Nanobody variants against a bacterial ASCH domain-containing protein

Target, a bacterial ASCH domain-containing protein: METHKKALSIRQPWAWLIANGYKDIENRSWSTSFRGEFFIHASKGMTGKEYQQCLDFLDLLRRDATVALPIIHLPDKKSLNFGGIVGAATLTACVTQSDSPWFTGGFGFVLENPRVLPFIPCRGELQFFYPSY

Starting nanobody, numbered sequentially along the chain: QVQLVESGGGLVQAGGSLRLSCAASGFTFGSYSMWWYRQAPGKEREWVAAINNSGSRTWYADSVKGRFTISRDNAKNTVYLQMNSLKPEDTAVYYCNVRDDLGDYGYGSYWGQGTQVTVSA

Structure prediction before any mutation:
Amino acid sequence: METHKKALSIRQPWAWLIANGYKDIENRSWSTSFRGEFFIHASKGMTGKEYQQCLDFLDLLRRDATVALPIIHLPDKKSLNFGGIVGAATLTACVTQSDSPWFTGGFGFVLENPRVLPFIPCRGELQFFYPSY
Amino acid sequence: QVQLVESGGGLVQAGGSLRLSCAASGFTFGSYSMWWYRQAPGKEREWVAAINNSGSRTWYADSVKGRFTISRDNAKNTVYLQMNSLKPEDTAVYYCNVRDDLGDYGYGSYWGQGTQVTVSA
């Protein structure tokens, strides 16, 4: 893996949704001028409550007639990877408004070219960082 | 510190109406989606309505669609739930919720203390 590519820590199961091409916006309270490819780093830990809140969000989207949502089979907690690189995507824009159903407020990082990568355990850091592995 | 304070619950006969309020503080209210949940005795907490940051989009669970209306006033940092045509099945403690979808450092979920709604036959 290239040592010069940045990563962004994203909590599961949201990291899985991005890597598998369902979620095209990552929401953050901070803006960025960074553009380009980055590793999707799955944060350590996820509570059952956090998992359920993601299920509630998916249920909300399914009930929205204006949203063309594919069938999503969200992995259970035991099938998700944590504390390492799980994929990659390309940040193409940082917006404060979007018609994407995945935009929920703050700054939306618009993502393209998502893909799943073999899992690589490594530490996460705040914001964009260079991973050590 | 994030605080959410629900009010407006009470006892009402079936077919009646109530308006719940949730006063928010400790965060940039206008930047976040807001949710109403409810929990009936012996049941899991379930979402009933949600509203995006600007108030331009709303969502409802099938069980309340057409009877409940969620709204917000960003100048007053308040989210509302207008509940019409109430049924005994709507009896629950109602909670407002802000979910920090912003994935910054800790995916937070903040809840109010709840307000009891009791609908008698």

All structures and binding changes here were computed predictions, and none was measured in the lab.

The first variant was D101F in CDR3, where the aspartate hydrogen-bonded to target T104. Carrying D101F, the binder was predicted to attach far less firmly. No reliable pose emerged. A bulky ring with no polar group was probably a poor substitute for the small carboxylate. The starting nanobody remained the working design.

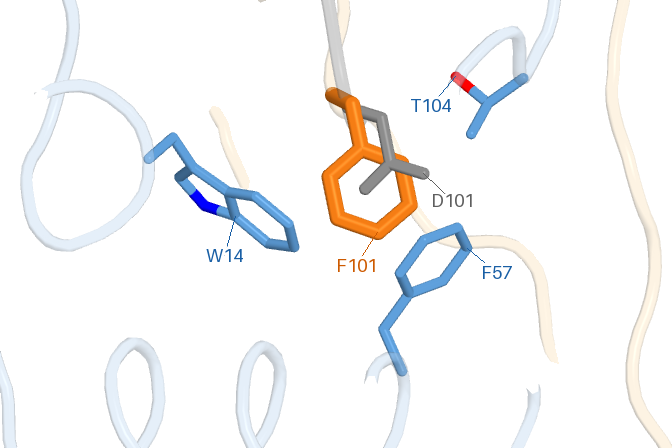
D101F near target W14, F57 and T104, with the old side chain gray, the new one orange and target residues blue. The close-ups each come from a single predicted structure, whose polar contacts are dashed; the text counts only contacts that most of the models share.

G106Y changed a CDR3 glycine that had no consistent contact with the target. The result was a much looser binder in the prediction, with no dependable placement, and was set aside. The loop may have needed glycine's flexibility or lacked room for a ring.

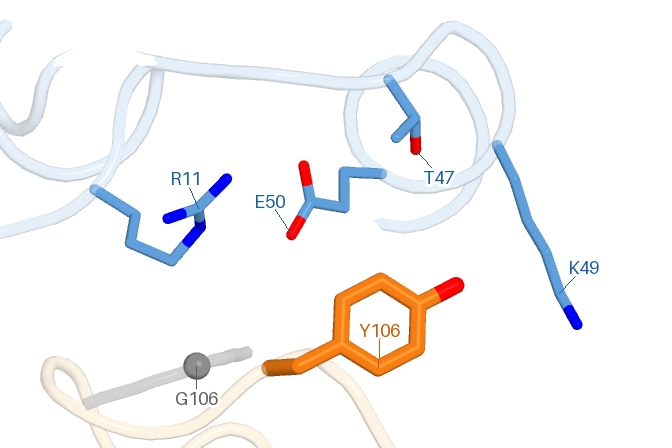
G106Y with target R11, T47, K49 and E50.

G103P replaced another CDR3 glycine, which grazed target N27 and R28. Predicted binding under G103P was impaired, and the change was dropped. The proline made no steady contact. Its ring restricts the backbone, which may have disfavored the loop's bound shape.

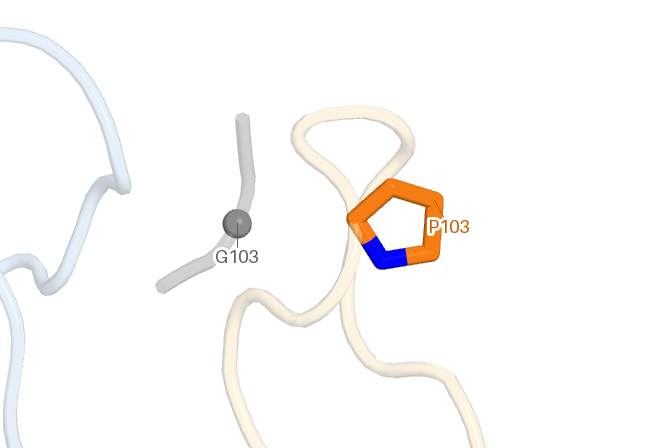
G103P, with the old binder overlaid on the new pose and no target residue near enough to draw.

In CDR2, R57Y replaced an arginine that formed a salt bridge with target D64 and a hydrogen bond with T66. Given R57Y, the binder was expected to bind far worse. Its position on the target was uncertain, and arginine stayed. Tyrosine can hydrogen-bond but is neutral, so losing the charge pair was a plausible cause.

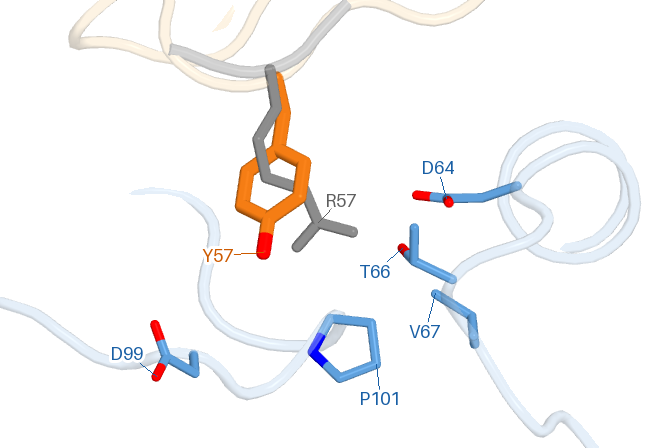
R57Y overlaid on the earlier pose, near target D64, T66 and V67.

One variant combined S31E and S33E in CDR1 with R99E and Y107Q in CDR3. S31 brushed target T104 to G106, and S33 brushed T104. R99 lay against target Q53 and bonded to its backbone, while Y107 rested on R11 and W14 and hydrogen-bonded to W14. With these changes, the binder was predicted to attach far less firmly, and none was kept. No trustworthy pose was found. The added negative charge may have clashed with acidic target residues such as E50, but no single change could be blamed.

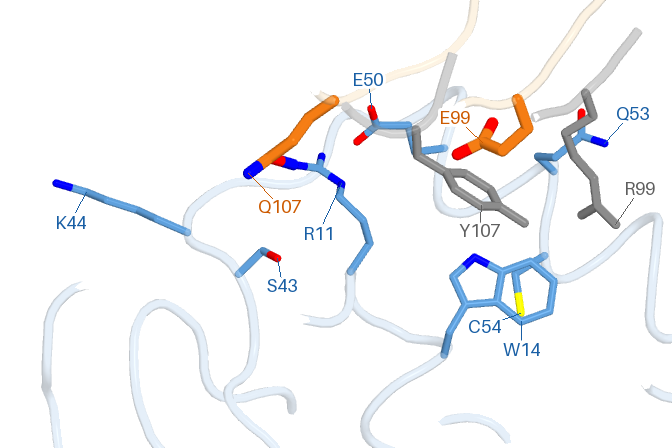
Y107Q and R99E with target R11, W14, E50 and Q53.

D104E lengthened a CDR3 side chain that hydrogen-bonded to target S29 and W30. The resulting binder was modelled as much looser than the working design, could not be placed reliably, and was discarded. Since the charge was unchanged, the extra methylene probably put the carboxylate in the wrong spot for its partners.

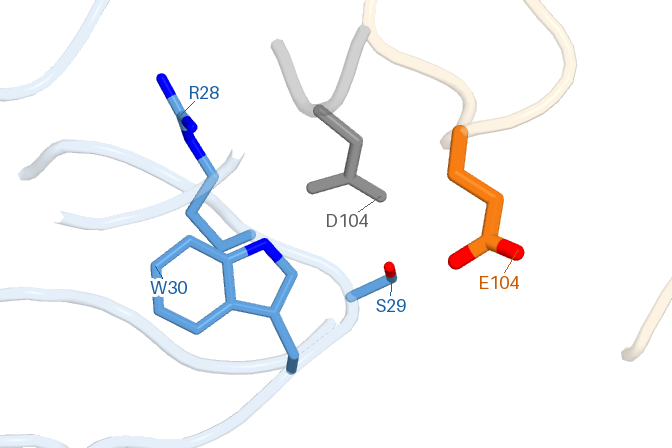
D104E overlaid on the earlier pose, beside target R28, S29 and W30.

R57N put a short amide in place of the arginine that reached target D64 and T66. Predicted binding under R57N was severely impaired, and the pose was again unresolved. With neither a large nor a small neutral residue serving, arginine's charge and reach seemed to matter, and it was retained.

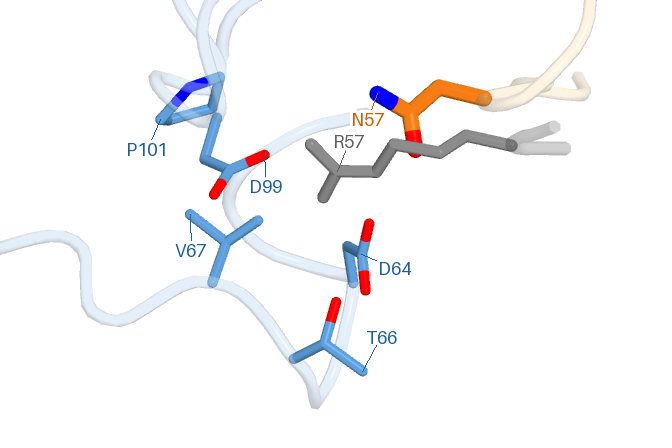
R57N with target D64, T66 and V67.

W59F altered a CDR2 tryptophan that lay against target L60 and D64 and hydrogen-bonded to D64. With phenylalanine there, the binder was expected to bind far worse, so W59 stayed. The complex had no well-defined arrangement. Phenylalanine is smaller and lacks the indole NH, so it likely gave up both surface coverage and the hydrogen bond.

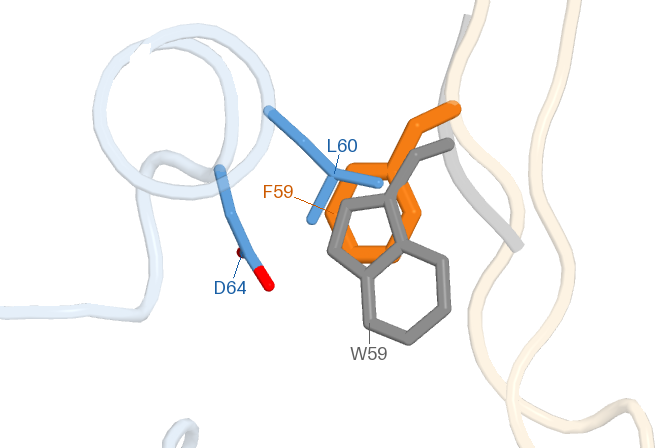
W59F beside target L60 and D64.

S31A, A50T, R57K and Y107A went in together. S31 lightly touched target T104 to G106, and A50 in CDR2 lightly touched L60. R57 engaged target D64 and T66, and Y107 sat on R11 and W14. Carrying this set, the binder was predicted to hold on far less firmly, with no credible pose, and the set was dropped. Lysine preserved the charge at 57, but the accompanying changes left its adequacy unknown.

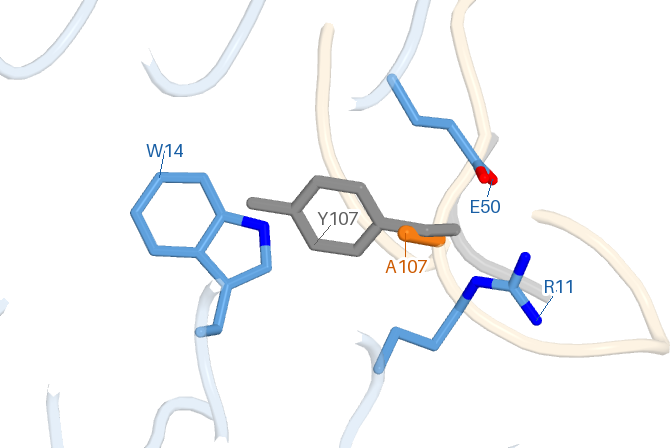
Y107A overlaid on the earlier pose, with target R11, W14 and E50.

Y107N on its own removed the CDR3 ring that rested on target R11 and W14 and bonded to W14. The result was a tighter predicted binder and became the working design. N107 had no steady target contact, but binder S33 gained a hydrogen bond to the backbone of target T104. Removing the ring may have let the loops settle differently, although the contacts did not fully explain the gain.

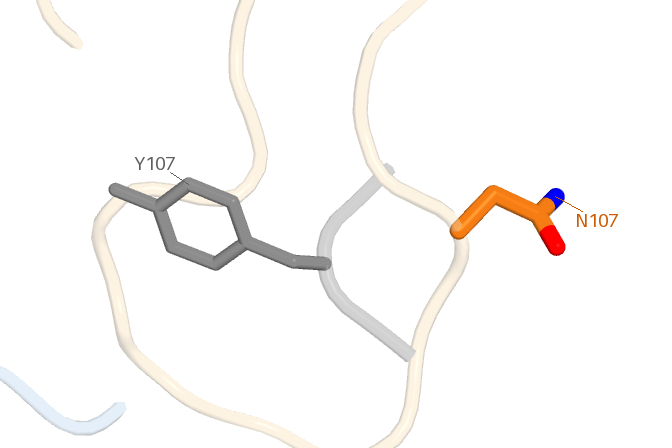
Y107N, with the old binder overlaid on the new pose and no target residue within drawing range.

W59S, G103K, Y105G and S109F were then added as a group. W59 contacted target L60 and D64, and G103 now had no regular partner. In CDR3, Y105 lay on target E125 and L126 and bonded to their backbone, and S109 hydrogen-bonded to Q53. Predicted binding under these changes was heavily impaired, and they were not carried forward. No settled pose remained. Losing W59 was one suspect, given the W59F result, but the effects could not be separated.

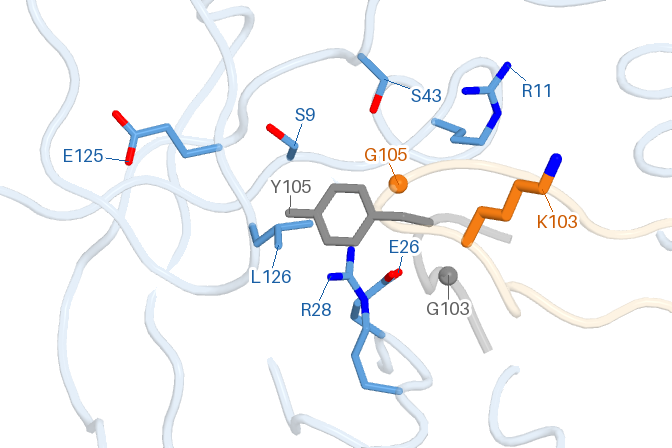
Y105G and G103K overlaid on the earlier pose, with target R11, E26, R28, E125 and L126.

R99Y replaced the CDR3 arginine that leaned on target Q53 and bonded to its backbone. Given R99Y, the binder was expected to bind better, and it joined Y107N in the working design. Y99 packed against target W14 and Q53 and hydrogen-bonded to W14. Binder Y37 and N97 gained hydrogen bonds to target Q53, while the S33 bond to T104 disappeared. An aromatic ring probably suited the surface beside W14 better than a flexible, charged chain.

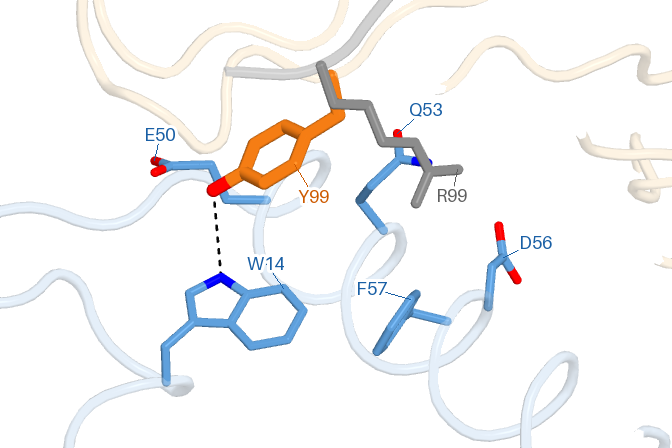
R99Y with target W14, E50, Q53, D56 and F57.

Another variant combined W35F, R57L, N97H and the reversion Y99R. W35 in CDR1 covered target D56, F57 and L60, while R57 by now only grazed target P101. N97 bonded to target Q53, and Y99 contacted W14 and Q53. So altered, the binder was predicted to attach far less firmly, and the working design stood. The pose could not be established. Undoing R99Y and shrinking W35 may both have contributed, but neither was isolated here.

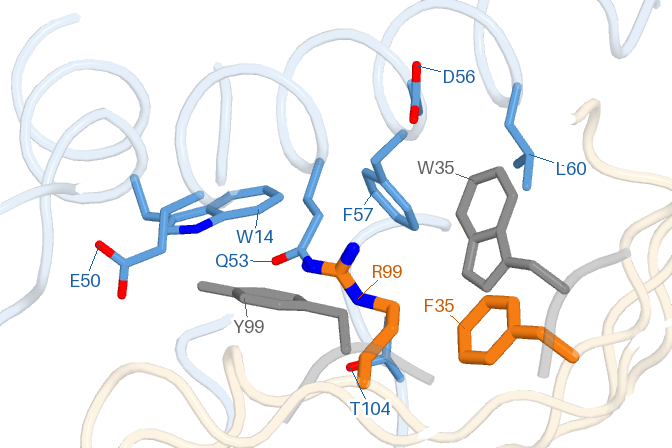
Y99R and W35F with target W14, Q53, D56, F57 and L60.

L102A trimmed a CDR3 leucine that packed against target N27 and R28. The resulting binder was modelled as much looser, and the working design kept its leucine. A102 touched only R28, and binder D101 lost its hydrogen bond to target T104 while coming to rest on W14. Binder S31 and S33 gained backbone hydrogen bonds to target G106 and T104, respectively. Reduced packing may have cost something, but these mixed changes did not explain so large a drop.

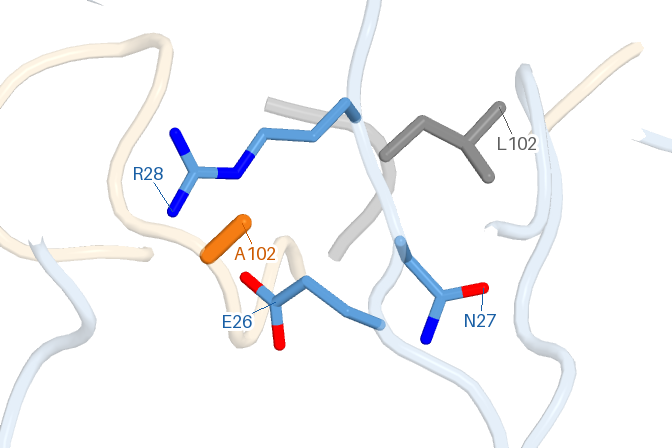
L102A, with the old binder overlaid on the new pose, near target E26, N27 and R28.

S33Q, Y99F, L102A and N107F were tested together. S33 had no steady contact, Y99 engaged target W14 and Q53, L102 lay on N27 and R28, and N107 now touched R11. Predicted binding under this combination was improved, and it became the working design.

The pose shifted. Q33 packed against target T104 and made a backbone-to-backbone hydrogen bond with it. F99, lacking the hydroxyl that had bonded to W14, nestled among target W14, Q53, F57 and T104. A102 touched R28, and F107 had no consistent partner. Binder S31 and Y32 engaged target G106, and D101 gained a backbone hydrogen bond to W14, while framework Y37 lost its contacts with Q53 and D56. Closer seating of CDR1 and the ring at 99 may have helped, but no one change could be credited. L102A, costly alone, was tolerated in this setting.

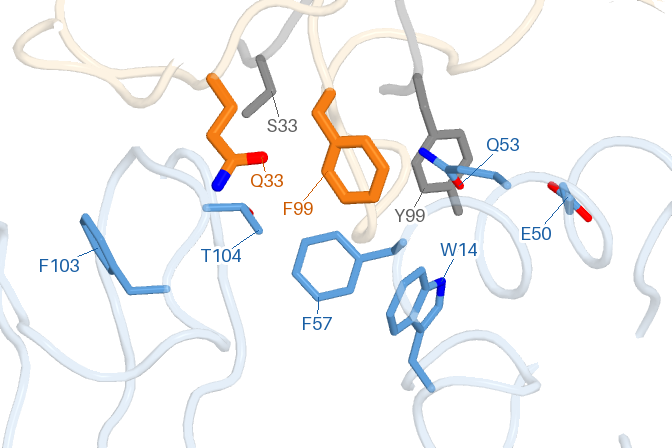
Y99F and S33Q with target W14, Q53, F57, F103 and T104.

A102G removed the methyl group that rested on target R28. Given A102G, the binder was expected to bind about as well as before, and alanine was kept. G102 only grazed target R11 and W14. Binder D100 gained a backbone bond to target Q53, D101 touched K23 but lost its bond to T104, and F107 replaced Y105 against S29. These exchanges may have roughly cancelled.

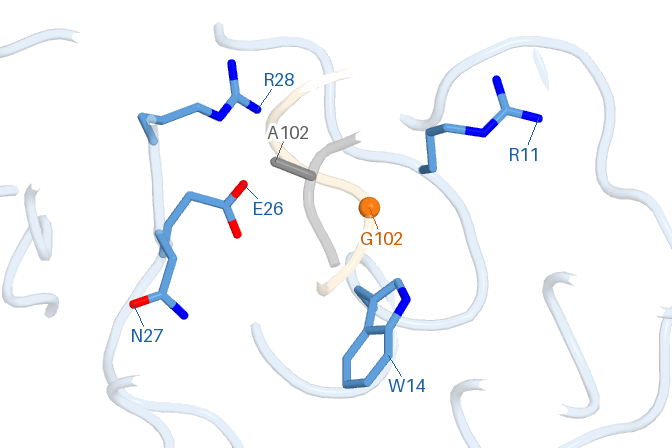
A102G with target R11, W14, E26, N27 and R28.

The best design overall carried S33Q, R99F, L102A and Y107F relative to the start. It had a confidently modelled interface and was predicted to bind far better than the starting nanobody.

Its sequence: QVQLVESGGGLVQAGGSLRLSCAASGFTFGSYQMWWYRQAPGKEREWVAAINNSGSRTWYADSVKGRFTISRDNAKNTVYLQMNSLKPEDTAVYYCNVFDDAGDYGFGSYWGQGTQVTVSA

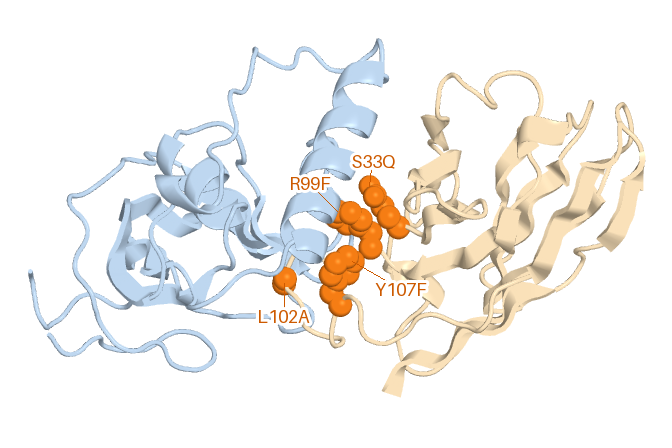
The final complex, with the target pale blue, the binder pale orange and side chains that differ from the start as orange spheres.

Taken together, the predictions favored large aromatic residues over the target's helical face from D56 to R63, supplied by binder W35 and framework W47. They favored tryptophan at binder 59, able both to cover target L60 and to hydrogen-bond to D64. Complementary charges bordered this patch, with binder R57 paired to target D64 and binder D62 to target R63. At binder 99, they favored an aromatic ring beside target W14 and Q53: tyrosine improved on arginine, and phenylalanine served in the best design.

The target's loops called for more precise polar contacts. In the best model, binder residues 31 to 33 lay along target T104 to G106, held partly by backbone hydrogen bonds. Aspartate was favored at binder 101, where it reached target K23, N27 and T104, and at binder 104, against target S29. Position 107 needed no steady contact, and a small residue at 102 was acceptable only alongside other changes. The predictions argued against neutral replacements for binder R57, a smaller ring at 59, phenylalanine at 101, a longer acid at 104, and proline or tyrosine in place of the CDR3 glycines at 103 and 106, respectively.